The target is a DUF3617 family protein from Comamonadaceae. Its binding site is a surface of β-strands and the loops around them.

Target sequence: MFDRTTLLAAGTVLATCLGLPTAALAGDVFVCAELKAAVADAQRGFASHKGALNARATPSSPGGAPDKTYLAKKTMAGAKACSVVDVSLDVPKMRVRQTGYSCQFAALSKLDKALRAELTRCVAGEVDDPSDPDDLTIWVERVSSGEGYRGTEVHAQANAVNGLTLWVRQTVCTNKGDGQACEE

Starting minibinder, 94 residues: MSVEDLKDDLLSHPIVKALLKRPDATYTIEEEEDEVILSISNPDGPDYRARLHSDEAGTLILTVYNPDDKALFSGFFDRSDRRQIKNFEEEVLS

Modelled complex:
């Protein structure tokens, strides 16, 4: 007999009335499992989240474009839209590659205490500069060596115009020559 | 999204503040369809151009160009990006 799935489908019709849980818990801004999946996918350059190259967003006017933007084929629940951004910089002292999965939560204009708690409960890591009320960075992984730096972070930033941006970003920085230009 | 409201955010970005700390630096701001361009002039050094643009999803990306149109910085618009500021200041201010 169909039990939970059929009851949830029938209960979804009935739950528009009362009392049944939905896919997102009351009060939560995001689904933690989805954020954790994005963090795990960072090791593969967000291959599971990356969709088609967004040719319209790729700049053509300035002398070459260091960034490529991809439509996301997975959108976090509650987000208005998501994208993957891939940045590649090659400057005299270092080479930097950044890839990030970014979601906009346009209905949220602040990074309040409840949302900060939701993020720190979901993502294990070192919180950077915990005194900043408008910004939260959680370092999931940071590894440094003489060759450079590799880091993975979850970042939330509120903007009164765009709402809340939540991203997962992996940075690989490679020093050139004997320098130590790559930092954290 | 209002590009005008992003002007104050752009001017307060650490990379842009570093460029504006140069003596007698001046700037102009231009708004285009999906971007804000800050042109920064310095009488004793090179001009720079900071471009803040939005992709189709609303993700904001900042890129800073030198006079030869080579990107010196590009990434997510991160108001708290302290990691590259030291290296950028050494390149720009020395």
């Amino acid at each position: 007999m169909f039990d939970r799935t059929t009851l949830l489908a029938a209960g979804t019709v009935l739950a528009t009335c009362l009392g049944l849980p939905t896919a997102a818990l009351a009060g939560d801004v995001f689904v933690c499992a989805e954020l954790k999946a994005a963090v795990a996918d960072a090791q593969r350059g967000f291959a599971s989240h990356k969709g088609a190259l967004n040719a319209r967003a790729t700049p053509s006017s300035p002398g070459g474009a260091p960034d490529k933007t991809y439509l996301a084929k997975k959108t976090m629940a509650g987000a208005k839209a998501c994208s993957v951004v891939d940045v590649s910089l090659d400057v005299p002292k270092m080479r930097v590659r950044q890839t990030g999965y970014s979601c906009q939560f346009a209905a949220l204009s602040k990074l309040d205490k409840a949302l900060r708690a939701e993020l720190t409960r979901c993502v294990a890591g070192e919180v950077d500069d915990p005194s900043d009320p408008d910004d939260l960075t959680i370092w999931v992984e940071r590894v440094s060596s003489g060759e450079g730096y590799r880091g993975t972070e979850v970042h939330a930033q509120a903007n009164a115009v765009n709402g809340l941006t939540l991203w997962v970003r992996q940075t690989v920085c490679t020093n050139k020559g004997d320098g130590q230009a790559c930092e954290e | 999204m209002s590009v005008e409201d992003l002007k104050d955010d752009l001017l307060s970005h650490p990379i842009v503040k570093a460029l504006l700390k140069r003596p007698d630096a001046t700037y102009t701001i231009e708004e285009e369809e999906d971007e804000v361009i800050l042109s920064i002039s310095n009488p004793d050094g090179p001009d720079y151009r900071a471009r803040l643009h939005s992709d189709e999803a609303g993700t904001l990306i900042l890129t800073v160009y030198n006079p030869d149109d080579k990107a010196l910085f590009s990434g997510f618009f991160d108001r708290s990006d302290r990691r590259q500021i030291k290296n950028f200041e050494e390149e720009v201010l020395s």

All structures and binding effects are predicted by computation, and none is measured. Each mutant is built on, and compared with, the best design so far, called the incumbent.

## Mutant 1

D9T with S80A gives a large predicted loss. In the starting binder, Asp9 in helix 1 grazes target Asn159, and loop residue Ser80 hydrogen-bonds to target Asp135. Alanine cannot make that bond, but the mutant has no reliable modelled pose, and neither mutation can be singled out.

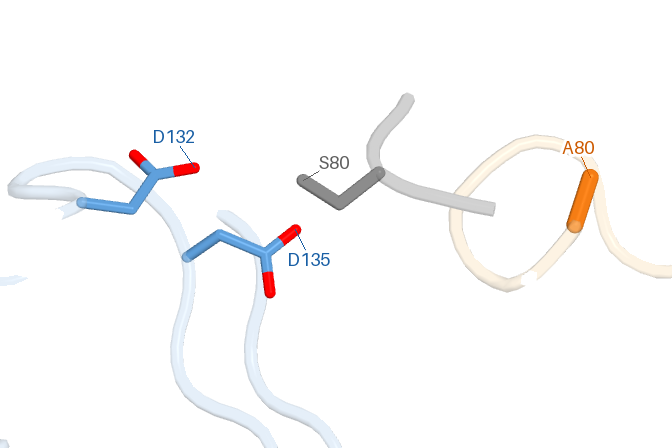
S80A overlaid on the earlier pose, with the old side chain gray, the new one orange, and target Asp132 and Asp135 blue. The close-ups each come from a single predicted structure, whose polar contacts are dashed; the text counts only contacts that most of the models share.

## Mutant 2

T59A with R79N is predicted to be tolerated, leaving the incumbent in place. On binder strand 4, Ala59 gives up hydrogen bonds to target Ser83, Ser102 and Gln104. Binder loop residue 79 trades contacts with target Gln157 and Ala158 for hydrogen bonds to Glu153 and Arg169 and packing against His155. These new contacts may offset the losses.

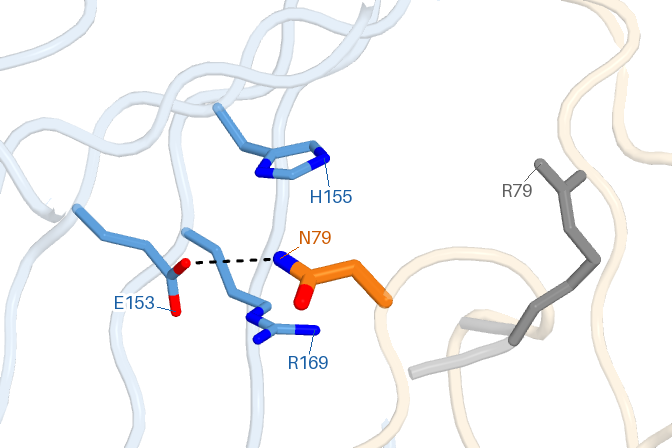
R79N with target Glu153, His155 and Arg169, the old binder overlaid on the new pose.

## Mutant 3

G58E with F76S scores far below the incumbent. Phe76, on binder strand 5, originally rests against target Val85, Gly100, Ser102, Trp167 and Arg169, while binder Gly58 skims target Gln104. The mutant cannot be placed reliably. Serine probably leaves the ring's space unfilled, and glutamate may crowd the glycine position.

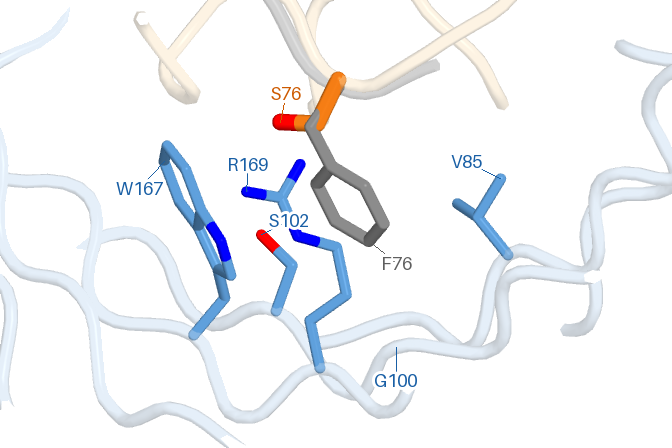
F76S overlaid on the earlier pose, with target Val85, Gly100, Ser102, Trp167 and Arg169.

## Mutant 4

R51S with S74A gives a predicted gain, and both are carried forward. Ser51, on binder strand 3, drops the arginine's contact with target Pro59. Ala74, on strand 5, keeps the contact with target Pro66 and adds Leu89. A methyl group plausibly suits these nonpolar neighbors better than a hydroxyl, although either mutation could be responsible.

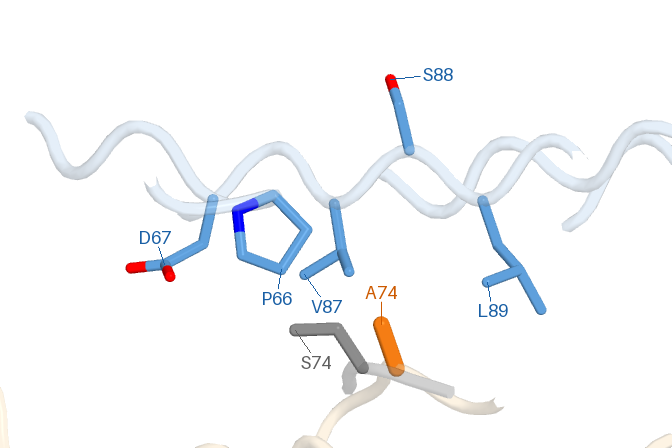
S74A with target Pro66, Asp67, Val87, Ser88 and Leu89.

## Mutant 5

D55Q with L72R is predicted to be severely damaging. In the incumbent, Asp55 on strand 3 lies against target Thr69 and hydrogen-bonds to Ser83, while Leu72 on strand 5 brushes target Leu89 and Val91. No dependable pose emerges. The longer glutamine may misplace the bond, and arginine would bring charge near nonpolar groups.

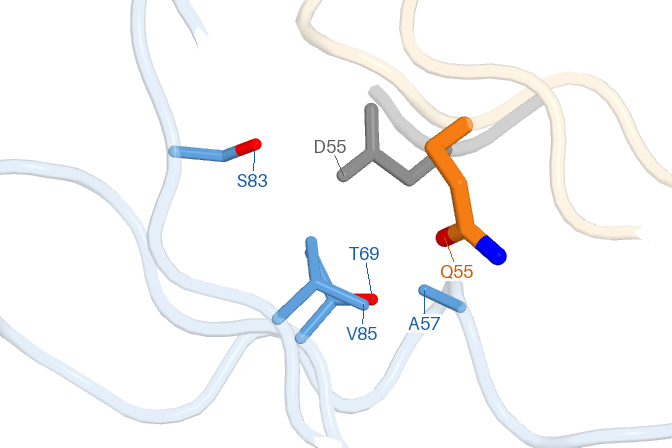
D55Q with target Ala57, Thr69, Ser83 and Val85.

## Mutant 6

For I61V with G75L, the predicted effect is strongly negative. Binder Ile61, on strand 4, originally contacts target Asp67 and Val85, and Gly75, on strand 5, just reaches target Val87 and Gln98. Valine might loosen the packing and leucine might overfill the gap, but the mutant's placement is too uncertain to tell.

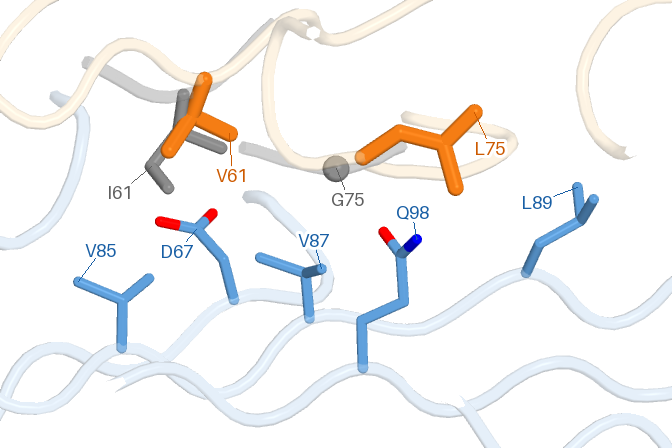
I61V and G75L with target Asp67, Val85, Val87, Leu89 and Gln98.

## Mutant 7

T59V with E91R produces a large predicted loss. Binder Val59 resembles threonine in shape but lacks the hydroxyl for bonding to target Ser83, Ser102 and Gln104. In binder helix 3, residue 91 reverses charge and moves from target Lys93 to Ala181. Because T59A sheds the same bonds in a tolerated pair, their loss is an incomplete explanation, and repulsion from Lys93 may contribute.

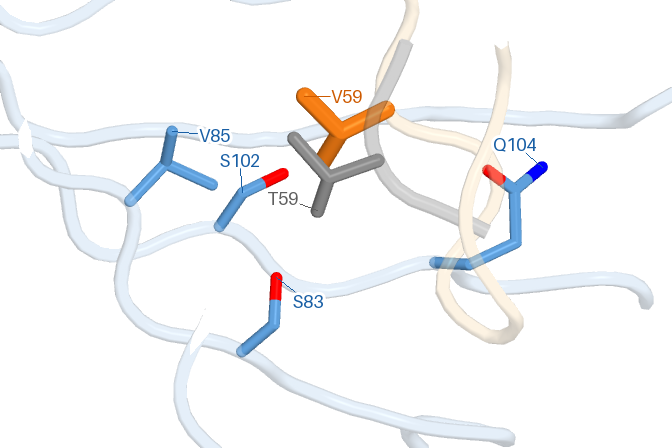
T59V with target Ser83, Val85, Ser102 and Gln104.

## Mutant 8

D69S with D78Q scores about level with the incumbent and is not retained. Ser69, on binder strand 5, still touches target Pro62. Binder loop residue Gln78 replaces a salt bridge to target Arg169 with a hydrogen bond, while removing negative charge near target Asp135 and Glu153. Lost attraction and relieved repulsion may cancel.

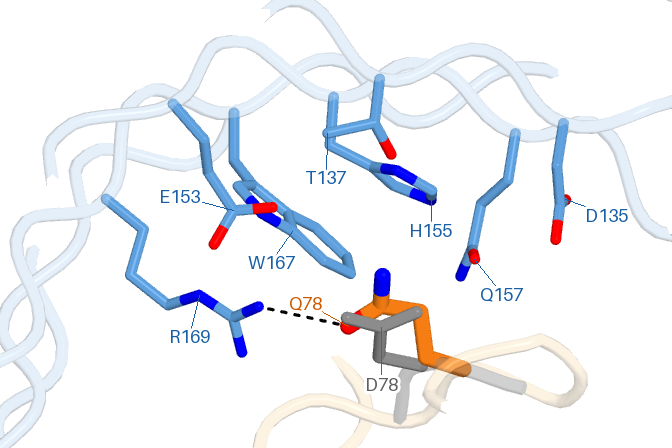
D78Q with target residues including Asp135, Glu153, His155, Trp167 and Arg169.

## Mutant 9

G75N with D78H is predicted to be roughly neutral, so the incumbent stands. Binder Asn75 gains a hydrogen bond to target Gln98, suggesting that a polar side chain can fit here. Binder His78 settles against target Gln157, losing the Trp167 contact and Arg169 salt bridge but also the nearby like-charge pairings.

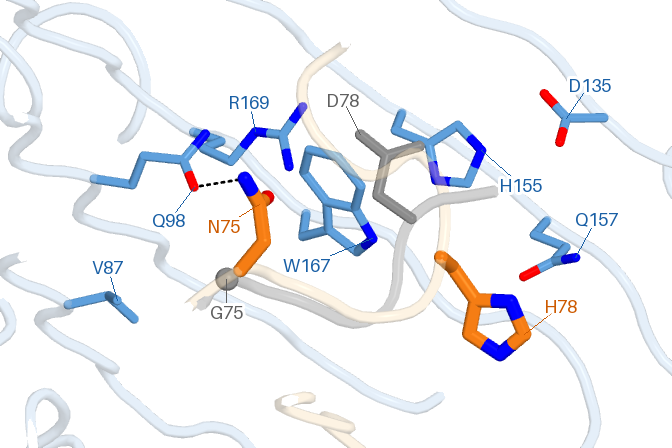
D78H and G75N with target residues including Gln98, Gln157, Trp167 and Arg169.

## Mutant 10

A57L with F77S scores far below the incumbent. Both lie in binder loops. Leu57 keeps contact with target Ala81 and Cys82 and adds Ser83, whereas Ser77 loses a backbone hydrogen bond to target Gln157. Since serine has the same backbone groups, that loss suggests a local shift, which either mutation might cause.

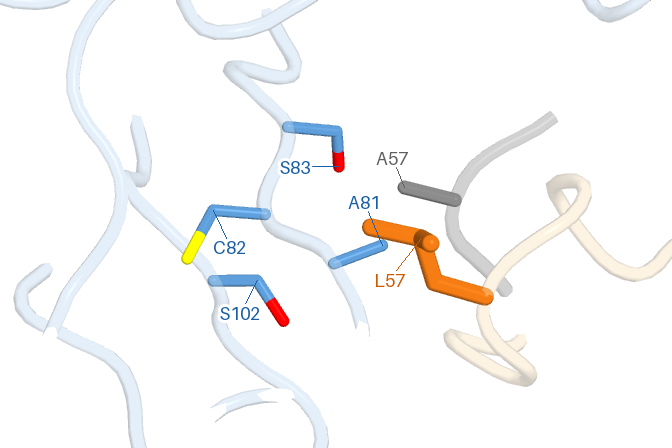
A57L with target Ala81, Cys82, Ser83 and Ser102.

## Mutant 11

H53V with R83V is predicted to be advantageous and becomes the incumbent. Val53, on binder strand 3, relinquishes contacts with target Arg56 and Asp67. Val83, in helix 3, loses a salt bridge to target Glu184 and a hydrogen bond to Cys182, but still touches both and gains Met94. Nonpolar packing may help, though the contacts alone do not explain the gain.

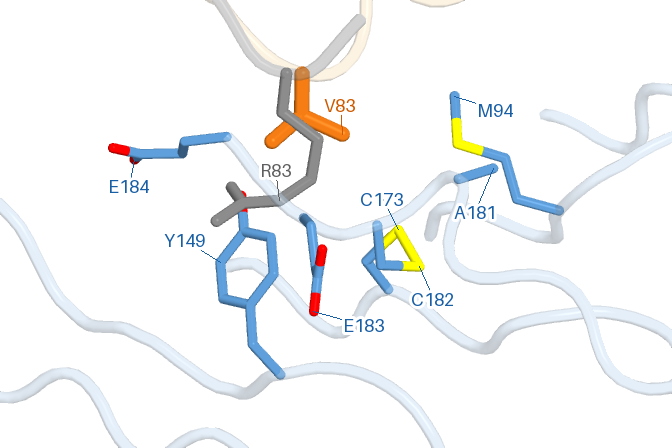
R83V with target residues including Met94, Tyr149, Cys182 and Glu184.

## Mutant 12

G58R with F76Y has a strongly negative predicted effect. The incumbent's Gly58, on strand 4, bonds through its backbone to target Asn162, and its Phe76 contacts target residues including Val85 and Trp167. The mutant yields no trustworthy pose. Neither arginine's bulk nor tyrosine's hydroxyl is sure to fit, and because these positions again change together, their effects cannot be separated.

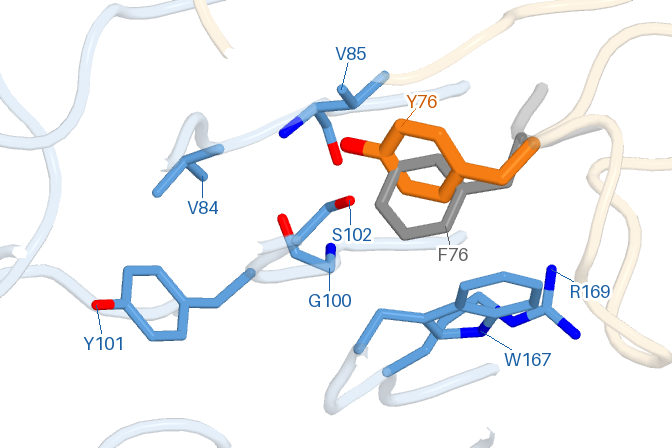
F76Y overlaid on the earlier pose, with target residues including Val85, Gly100, Ser102, Trp167 and Arg169.

## Mutant 13

R79S with R82S brings a predicted loss. Binder Arg79 originally hydrogen-bonds to target Gln157, Ala158 and Asn159, while Arg82 in helix 3 forms salt bridges with target Asp128 and Glu184. Neither serine holds a consistent contact, probably for lack of reach and charge.

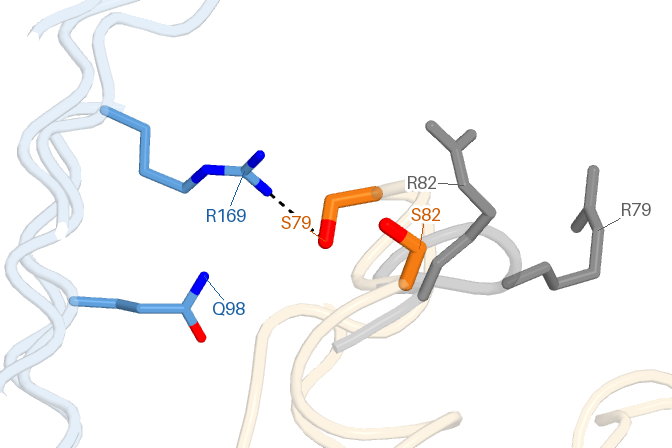
R79S and R82S with target Gln98 and Arg169, the old binder overlaid on the new pose.

## Mutant 14

D5W with N87V is predicted to be highly damaging. Trp5, in binder helix 1, keeps target Val161 and exchanges Ala160 for Asn162. Val87, in helix 3, touches target Val96 as well as Met94. However, binder Met1 loses target Val161, and binder Asp9 loses its bond to target Ala160, so a disturbed helix 1 may outweigh the added packing.

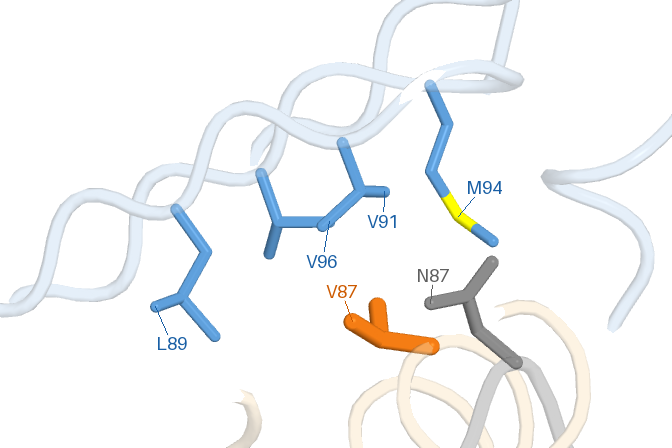
N87V with target Leu89, Val91, Met94 and Val96, the old binder overlaid on the new pose.

## Mutant 15

T63F with D69N scores above the incumbent, and both are kept. On binder strand 4, residue 63 moves from target Pro66 to Ala65, while Asn69 has no persistent contact. Elsewhere, binder Thr59 and Ala74 regain target Val85 and Leu89, respectively, and binder Phe76 adds a backbone bond to target Gln98. The benefit may come from better seating of the sheet.

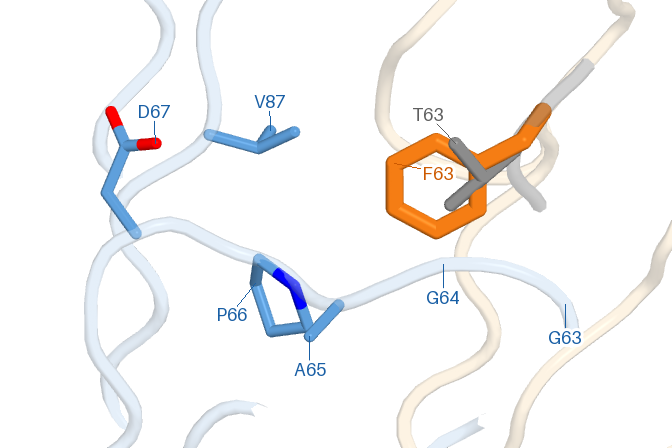
T63F with target Gly63, Gly64, Ala65, Pro66, Asp67 and Val87.

## Final design

Mutant 15 is the best overall and scores far above the start. It carries R51S, H53V, T63F, D69N, S74A and R83V, and its interface is modelled with confidence.

Final sequence: MSVEDLKDDLLSHPIVKALLKRPDATYTIEEEEDEVILSISNPDGPDYRASLVSDEAGTLILFVYNPDNKALFAGFFDRSDRVQIKNFEEEVLS

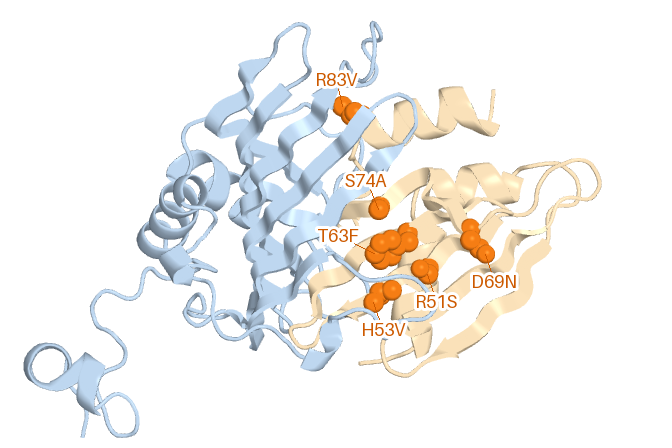
The final complex, with the target pale blue, the binder pale orange and side chains that differ from the start as orange spheres.

Because mutations come in pairs, preferences at single positions are inferences. The predictions favor a binder with Phe76 against target Val85 and Trp167, supported by nonpolar Ile61, Phe63 and Ala74, and with compact Val83 beside target Met94. Around this packing, they favor retaining binder Asp55 and Thr59 as hydrogen-bond partners for target Ser83, and long, positive Arg79 and Arg82 near target Asp132, Asp128 and Glu184. Binder positions 69 and 78 accept other polar residues.

The predictions disfavor large charged residues at binder position 58 combined with replacement of Phe76. They also caution against bulky hydrophobic groups at binder positions 5, 57 and 75, and against arginine at 72 or 91.